# Substitutions in a nanobody against McbR

The target is the HTH-type transcriptional regulator McbR from Roseovarius: MNDRKTGATLPDFQPRRRMSDLDHVYSQLSRSIMMGEFVPGQKLKLKELAEVFDTSQMPVREALSRLVVSHVLEAAPRKSVTVPQVDAKRLEDLISIRIDLECKALRLVASEPNQPLADDLEAINSTMDKEAARTKPSIKNYLAINHEFHFSIYERSGNPDLTSIIEILWLRYGPLLNLLRNNSLNFAKHDHHEKIIRAVRIGNPDLGVEGLTGDLMEAAVVIKNALEP

The starting nanobody, numbered sequentially along its chain: EVQLVESGGGLVQPGGSLRLSCAASGFVFRLYSMAWFRQAPGKEREFVAESKTDGSTKYGASVVGRFTMSRDDSKNTVYLQMNSLRAEDTAVYYCAAKRRRGSIFPYFYWGQGTLVTVSS

In silico complex, binder last:
């Protein structure tokens, strides 16, 4: 619906309340990338993806094109779309931007006490602790809970443009997370998330920035070691 | 592990009723909007119903007045009561969950689906 109160109105179009194949394919690919499920350098074939999604190749092609335009995936002319290779420079470039923008969001959220949000974050963090304590923890599940923890904060910043940019950075970071699947990942508890929760609870942005920076840098060190054993 | 497990599908005659359930685990259920979608063969996935965290519900035009969605946060479960079923309601019914507004993936978690067939 689009009303122009000073001019002309648009015709009545028939509304559509359906989830397109493009939206579905895009969201599933994005989730898998963000959870580190694609190997750096992996080729993403249209026909194979279309079969998995039970759809034609066109929505797959369009979803992949959106990811290439946002620099999440790579394409060469007349070549398959691929997951980017990763290296220490890519890690350092991305983590630098992530810290700047995610801390900006956290400062906005922790500018005043917010006990309900802190309680939600604590509940999410408890789920992460349960996953880490399992006999066979799933890195995919752990990363998904971690994503929920962080974005529960960022979505409260009041700045949806900032949240959208941060989300794209997490997509670009995803291939780096693939390196964690074959390494000894320390699932031990960290006080970083506890600092963030406390910062939100009492309204202390500096404590929040300290916790978030520590959280991101500690993860980056683990990934850097996997890049350069 | 996040799981959304649908149940209650089956074969039913036109005019009949079915109740679908979706049991959720692996995430903080009260923080999520829950939805039902359906997909008939050869068609795009169609919105059926949504139960938001604020208690409000929203229905697709093709099912309003016939379907009722409810949620039980204590059991981490949503339900879809389907009455006055028609042949056009035949589809695989999917449970979905979302949390973030304005996200590039508005429905983040999906179940495997349960088949509902309405025929004589």
């Amino acid at each position: 619906m689009n009303d122009r109160k000073t001019g002309a109105t648009l015709p009545d179009f028939q509304p559509r309340r359906r989830m397109s194949d493009l939206d579905h394919v895009y969201s599933q690919l994005s989730r898998s990338i963000m959870m580190g499920e694609f190997v750096p350098g992996q080729k993403l074939k249209l026909k194979e993806l279309a079969e998995v999604f039970d759809t034609s190749q066109m929505p797959v092609r369009e979803a992949l094109s959106r990811l290439v335009v946002s620099h999440v995936l790579e394409a060469a002319p007349r070549k398959s779309v691929t997951v980017p290779q990763v290296d220490a420079k890519r890690l350092e470039d991305l983590i630098s931007i992530r810290i700047d923008l995610e801390c900006k969001a956290l400062r906005l959220v922790a500018s005043e006490p917010n006990q309900p949000l802190a309680d939600d974050l604590e509940a999410i963090n408890s789920t992460m602790d349960k996953e880490a304590a399992r006999t066979k923890p799933s890195i995919k599940n752990y990363l998904a809970i971690n994503h929920e923890f962080h974005f529960s904060i960022y979505e409260r910043s009041g700045n949806p443009d900032l949240t959208s940019i941060i989300e794209i950075l997490w997509l670009r970071y995803g291939p780096l997370l693939n390196l964690l699947r074959n390494n000894s990942l320390n699932f031990a508890k960290h006080d970083h998330h506890e600092k963030i929760i406390r910062a939100v609870r009492i309204g202390n942005p500096d404590l929040g920035v300290e916790g978030l920076t520590g959280d991101l840098m500690e993860a980056a060190v683990v990934i850097k070691n996997a890049l350069e054993p | 592990e996040v799981q959304l497990v649908e149940s209650g599908g089956g074969l039913v005659q036109p005019g009949g009723s079915l109740r679908l359930s979706c049991a959720a685990s692996g995430f903080v259920f009260r923080l999520y909007s829950m939805a039902w979608f359906r997909q008939a063969p050869g068609k795009e996935r169609e919105f059926v119903a949504e139960s938001k965290t604020d208690g409000s519900t929203k229905y697709g035009a093709s099912v309003v007045g016939r379907f009722t969605m409810s949620r039980d946060d204590s059991k981490n479960t949503v339900y879809l009561q389907m009455n006055s079923l028609r042949a056009e309601d035949t589809a695989v019914y999917y449970c979905a969950a979302k949390r973030r507004r304005g996200s590039i993936f508005p429905y983040f978690y999906w179940g495997q689906g349960t088949l509902v067939t309405v025929s004589s």

All structures and binding effects described here are computed, not measured.

## CDR3 and CDR1 beside the target's acidic residues

S103E, in CDR3, leaves predicted binding essentially unchanged. The binder's Ser103 hydrogen-bonds to the target's Glu167, and a glutamate would be expected to repel that partner. The variant cannot be placed reliably on the target, so why no penalty appears is unclear. The starting design remains the incumbent, the best design so far.

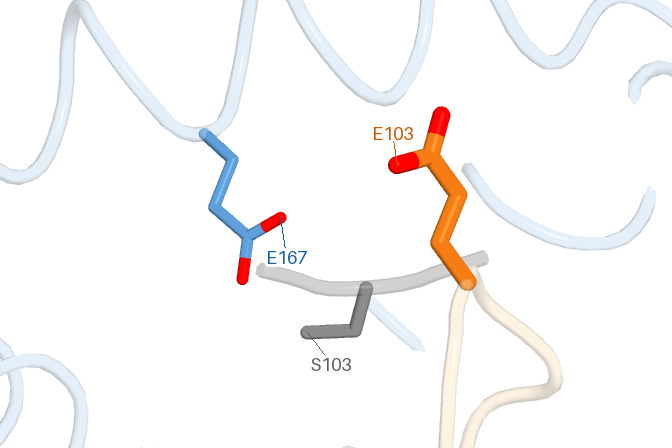
S103E, laid onto the earlier design's pose, with the old side chain in gray, the new one in orange and the target's Glu167 in blue. Throughout, dashed lines are the polar contacts of just the one model drawn; only those that persist from model to model count as bonds in the text.

Y32T, in CDR1, gives a predicted loss. The binder's Tyr32 both packs against the target's Glu148 and hydrogen-bonds to it. Threonine keeps a hydroxyl but is probably too short to do either job, although the variant's pose is too uncertain to confirm this. Tyr32 stays.

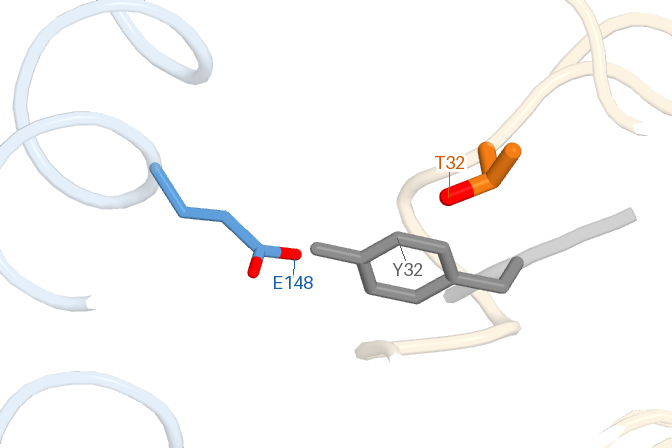
Y32T shown with the target's Glu148.

R30M, also in CDR1, comes out as a predicted loss. The binder's Arg30 forms a salt bridge with Asp120 on a target helix. Methionine is long and flexible like arginine but has no charge to pair with the aspartate. No dependable pose emerges, and the substitution is dropped.

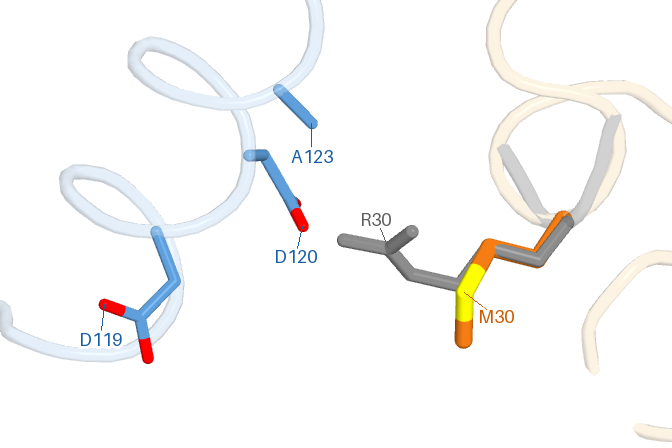
R30M, laid onto the earlier design's pose, with the target's Asp119, Asp120 and Ala123.

R30Y likewise brings a predicted loss, again without a settled pose. Tyrosine can donate a hydrogen bond, but it cannot reproduce the salt bridge to the target's Asp120. Two different neutral replacements fall short, which suggests that the positive charge is what counts. The binder keeps Arg30.

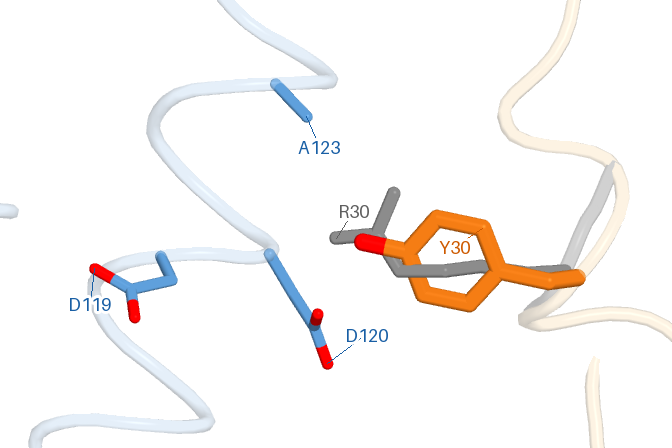
R30Y, laid onto the earlier design's pose, with the target's Asp119, Asp120 and Ala123.

## The flanks of CDR3 and the packing of CDR1

Y109E, at the end of CDR3, produces a predicted loss. The binder's Tyr109 only grazes the target's Arg31 and Ala144, and the variant's placement is uncertain, so contacts explain little. The ring may help support the loop, or an added negative charge may be unwelcome near a largely acidic surface. The incumbent stands.

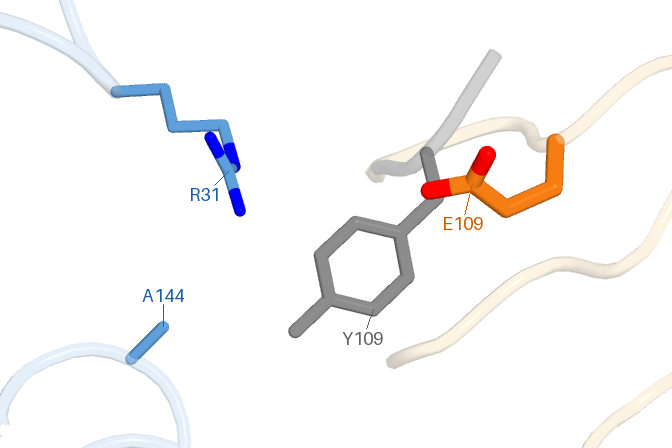
Y109E shown with the target's Arg31 and Ala144.

With R100M, in CDR3, the result is a predicted loss. The binder's Arg100 lies against the target's Phe151 and Glu155 and forms a salt bridge with Glu167. Methionine could mimic the packing but not the ion pair. That is a plausible cause, though there is no trustworthy pose to check it against. Arg100 is retained.

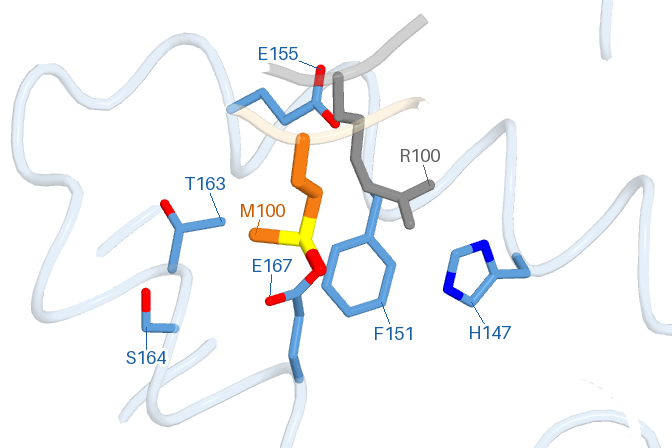
R100M shown with target residues including Phe151, Glu155 and Glu167.

L31F, in CDR1, registers a predicted loss. The binder's Leu31 rests on the target's Asp120 and Ile124, a turn apart on one helix. Phenylalanine is also hydrophobic, but its larger, rigid ring may fit that spot less well. The variant has no well-defined pose, and Leu31 stays.

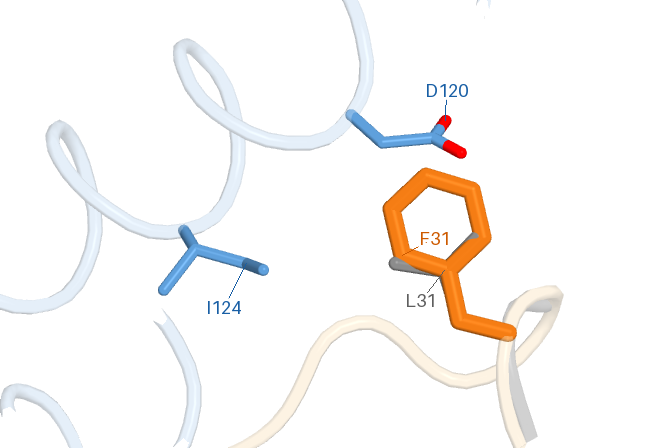
L31F, laid onto the earlier design's pose, with the target's Asp120 and Ile124.

F108R, in CDR3, leads to a predicted loss. The binder's Phe108 makes only glancing contact with the target's Arg31, and the variant's contacts cannot be resolved. Like charges could repel, but the loss of a ring that helps shape the loop is also possible. The starting design is still the incumbent.

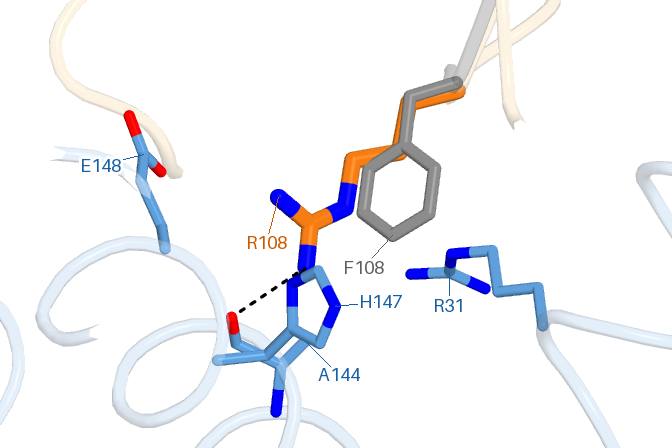
F108R shown with the target's Arg31, Ala144, His147 and Glu148.

## The body of CDR3

R101S yields a predicted gain. The binder's Arg101 has no consistent contact with the target, whereas Ser101 hydrogen-bonds through its backbone to the target's Glu155. Since the bond does not use the serine hydroxyl, the benefit may come from shedding a long, charged side chain and letting the loop settle. This variant becomes the incumbent.

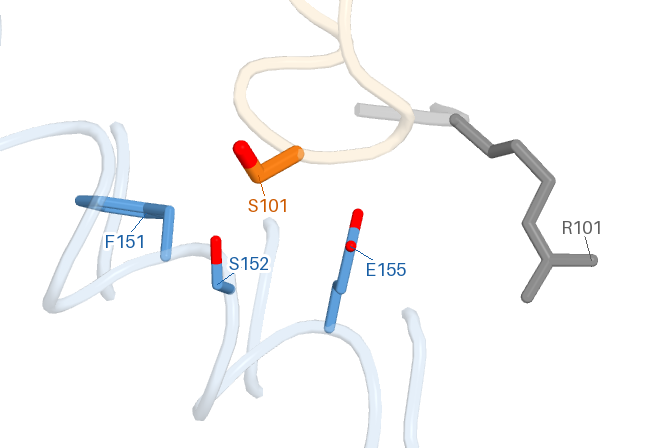
R101S, with the old binder laid onto the new pose, shown with the target's Phe151, Ser152 and Glu155.

Y107H, made on the Ser101 design, shows a predicted loss. In this incumbent, the binder's Tyr107 packs against Met19, near the target's N-terminus. The smaller, more polar histidine may cover a methionine less well, but the variant cannot be positioned with confidence. Tyr107 is kept.

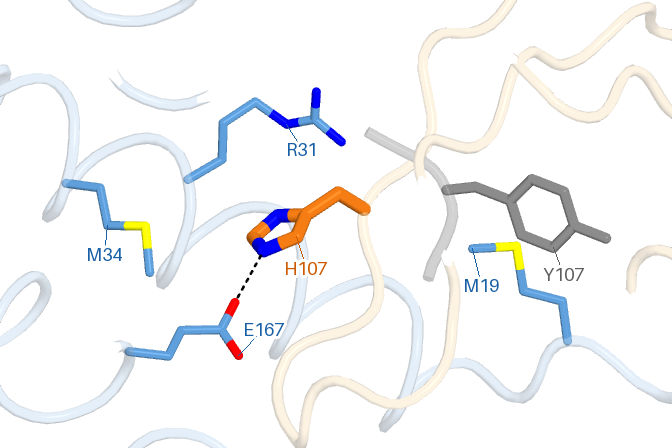
Y107H shown with the target's Met19, Arg31, Met34 and Glu167.

S101L delivers a predicted gain. In place of serine's backbone hydrogen bond, the binder's Leu101 packs against the target's Glu148, Phe151 and Glu155. Leucine suits this helical patch, where an aromatic ring and the nonpolar stems of two glutamates offer surface to cover.

The pose also shifts. The binder's Tyr107 now packs on the target's His147 and hydrogen-bonds to it and to the backbone of Glu148. Meanwhile, the binder's Arg99 and Arg100 lose salt bridges to the target's Glu155, and its framework Phe47 loses a backbone hydrogen bond with the target's Arg17. The gain may therefore reflect the whole rearrangement as well as the leucine's own contacts. The Leu101 variant takes over as the incumbent.

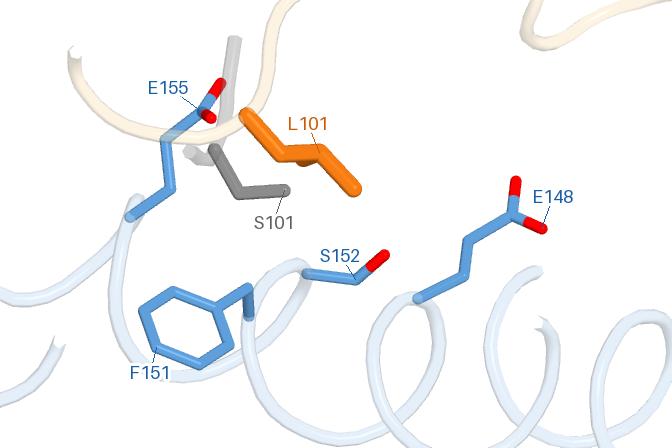
S101L shown with the target's Glu148, Phe151, Ser152 and Glu155.

F108E causes a large predicted loss. The binder's Phe108 has no lasting target contact in the incumbent, and the variant has no reliable pose, so contacts do not account for the effect. With both a positive and a negative replacement faring worse, the phenylalanine may be helping to hold CDR3 in shape. It stays.

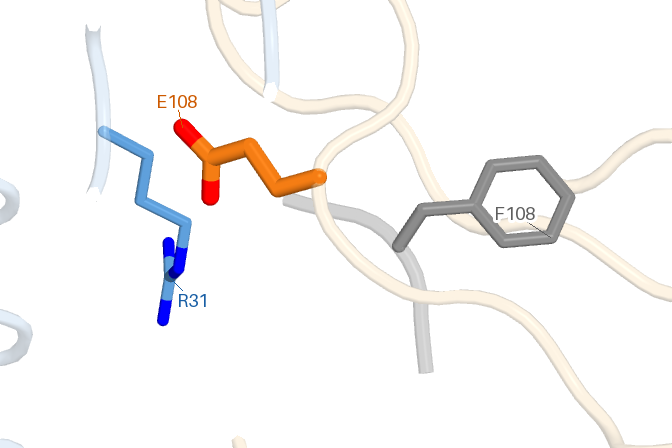
F108E shown with the target's Arg31.

Y107L makes no appreciable difference to predicted binding. The binder's Tyr107 packs on the target's His147 and Glu148 and hydrogen-bonds to His147 and to the backbones of Ala144 and Glu148. Leu107 merely brushes the target's Arg31 and Glu148. Giving up so much at no evident cost suggests that the tyrosine's bonds add little net benefit, and the incumbent is unchanged.

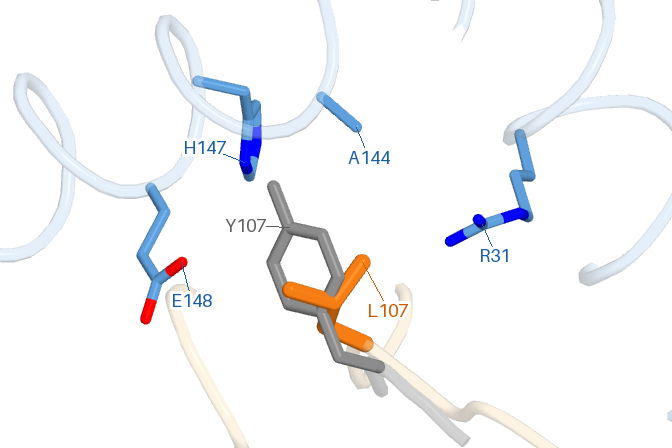
Y107L shown with the target's Arg31, Ala144, His147 and Glu148.

Y107H, now made on the Leu101 design, gives a predicted gain. The binder's His107 gives up tyrosine's hydrogen bonds to the target backbone, keeps one to His147, and packs against Ala144, His147 and Glu148. A compact polar ring may fit this helix face better than either tyrosine or leucine. The same substitution was a predicted loss when position 107 faced the target's Met19, so its value appears to depend on the pose. His107 joins Leu101 in the incumbent.

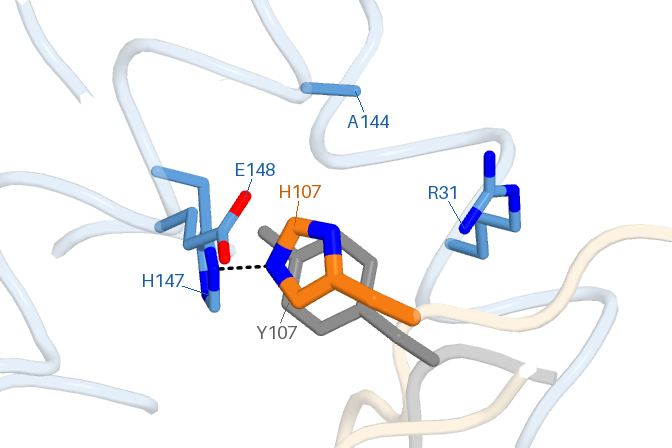
Y107H shown with the target's Arg31, Ala144, His147 and Glu148.

## The edge of CDR1

G26L results in a large predicted loss. The binder's Gly26 lightly touches the target's Thr127, while Leu26 finds no steady partner and the pose moves. The binder's Phe27 gains packing on the target's Ala144 and Ile145. However, its Tyr32 stops packing on the target's Glu148, its Pro106 loses a backbone hydrogen bond to the target's Arg31, and its His107 loses the bond to His147. Glycine may permit a loop shape that leucine cannot adopt, with effects reaching CDR3. Gly26 is retained.

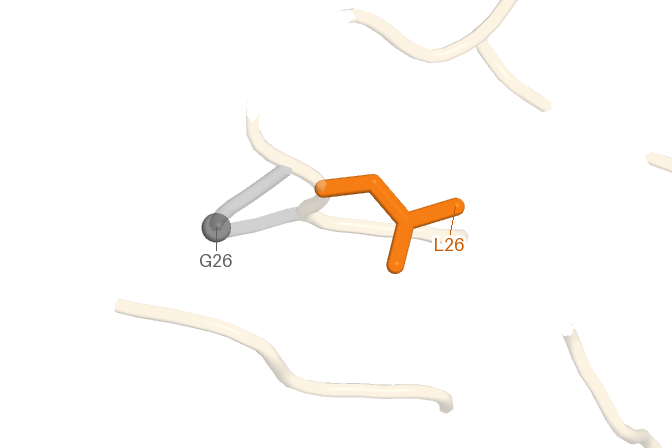
G26L, with the old binder laid onto the new pose and no target residue close enough to be drawn.

## The interface as a whole

The best design carries R101L and Y107H, with a confidently modelled interface and a large predicted gain over the start: EVQLVESGGGLVQPGGSLRLSCAASGFVFRLYSMAWFRQAPGKEREFVAESKTDGSTKYGASVVGRFTMSRDDSKNTVYLQMNSLRAEDTAVYYCAAKRRLGSIFPHFYWGQGTLVTVSS

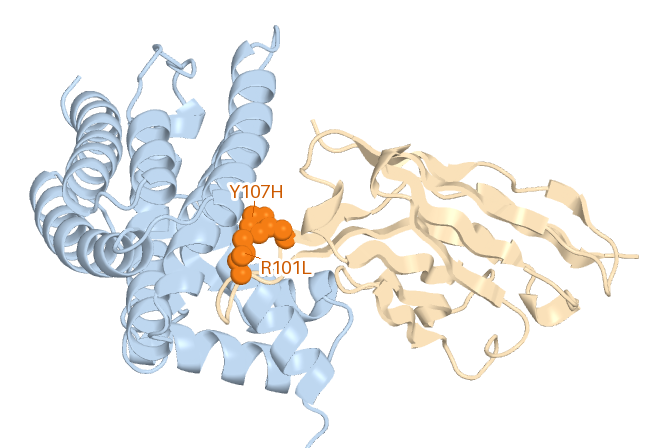
The whole final complex, with the target in pale blue, the binder in pale orange and the side chains that differ from the start as orange spheres.

In CDR1, the predictions favor a positive charge at position 30 for the target's Asp120, leucine at 31 against Ile124, and tyrosine at 32 to reach Glu148. In CDR3, they favor leucine at 101 over the target's Phe151 and its neighboring glutamates and, with that leucine in place, histidine at 107 against His147.

Other modelled contacts complete the interface. The binder's Ser103 hydrogen-bonds to the target's Glu167, and its Arg99 pairs with Glu148. The binder's hydrophobic Ile104 and Phe105 cover a patch including the target's Met34, Met35 and Leu171, while its Val28 rests on Ala123 and Ile124. Of these positions only 103 was varied, so the support for them is mainly structural.

The predictions argue against neutralizing the binder's Arg30 or, at least in the starting pose, Arg100, and against enlarging Leu31 or shortening Tyr32. They also disfavor charged replacements for Phe108, glutamate at 109 and a bulky side chain at Gly26, even though these binder positions hardly touch the target.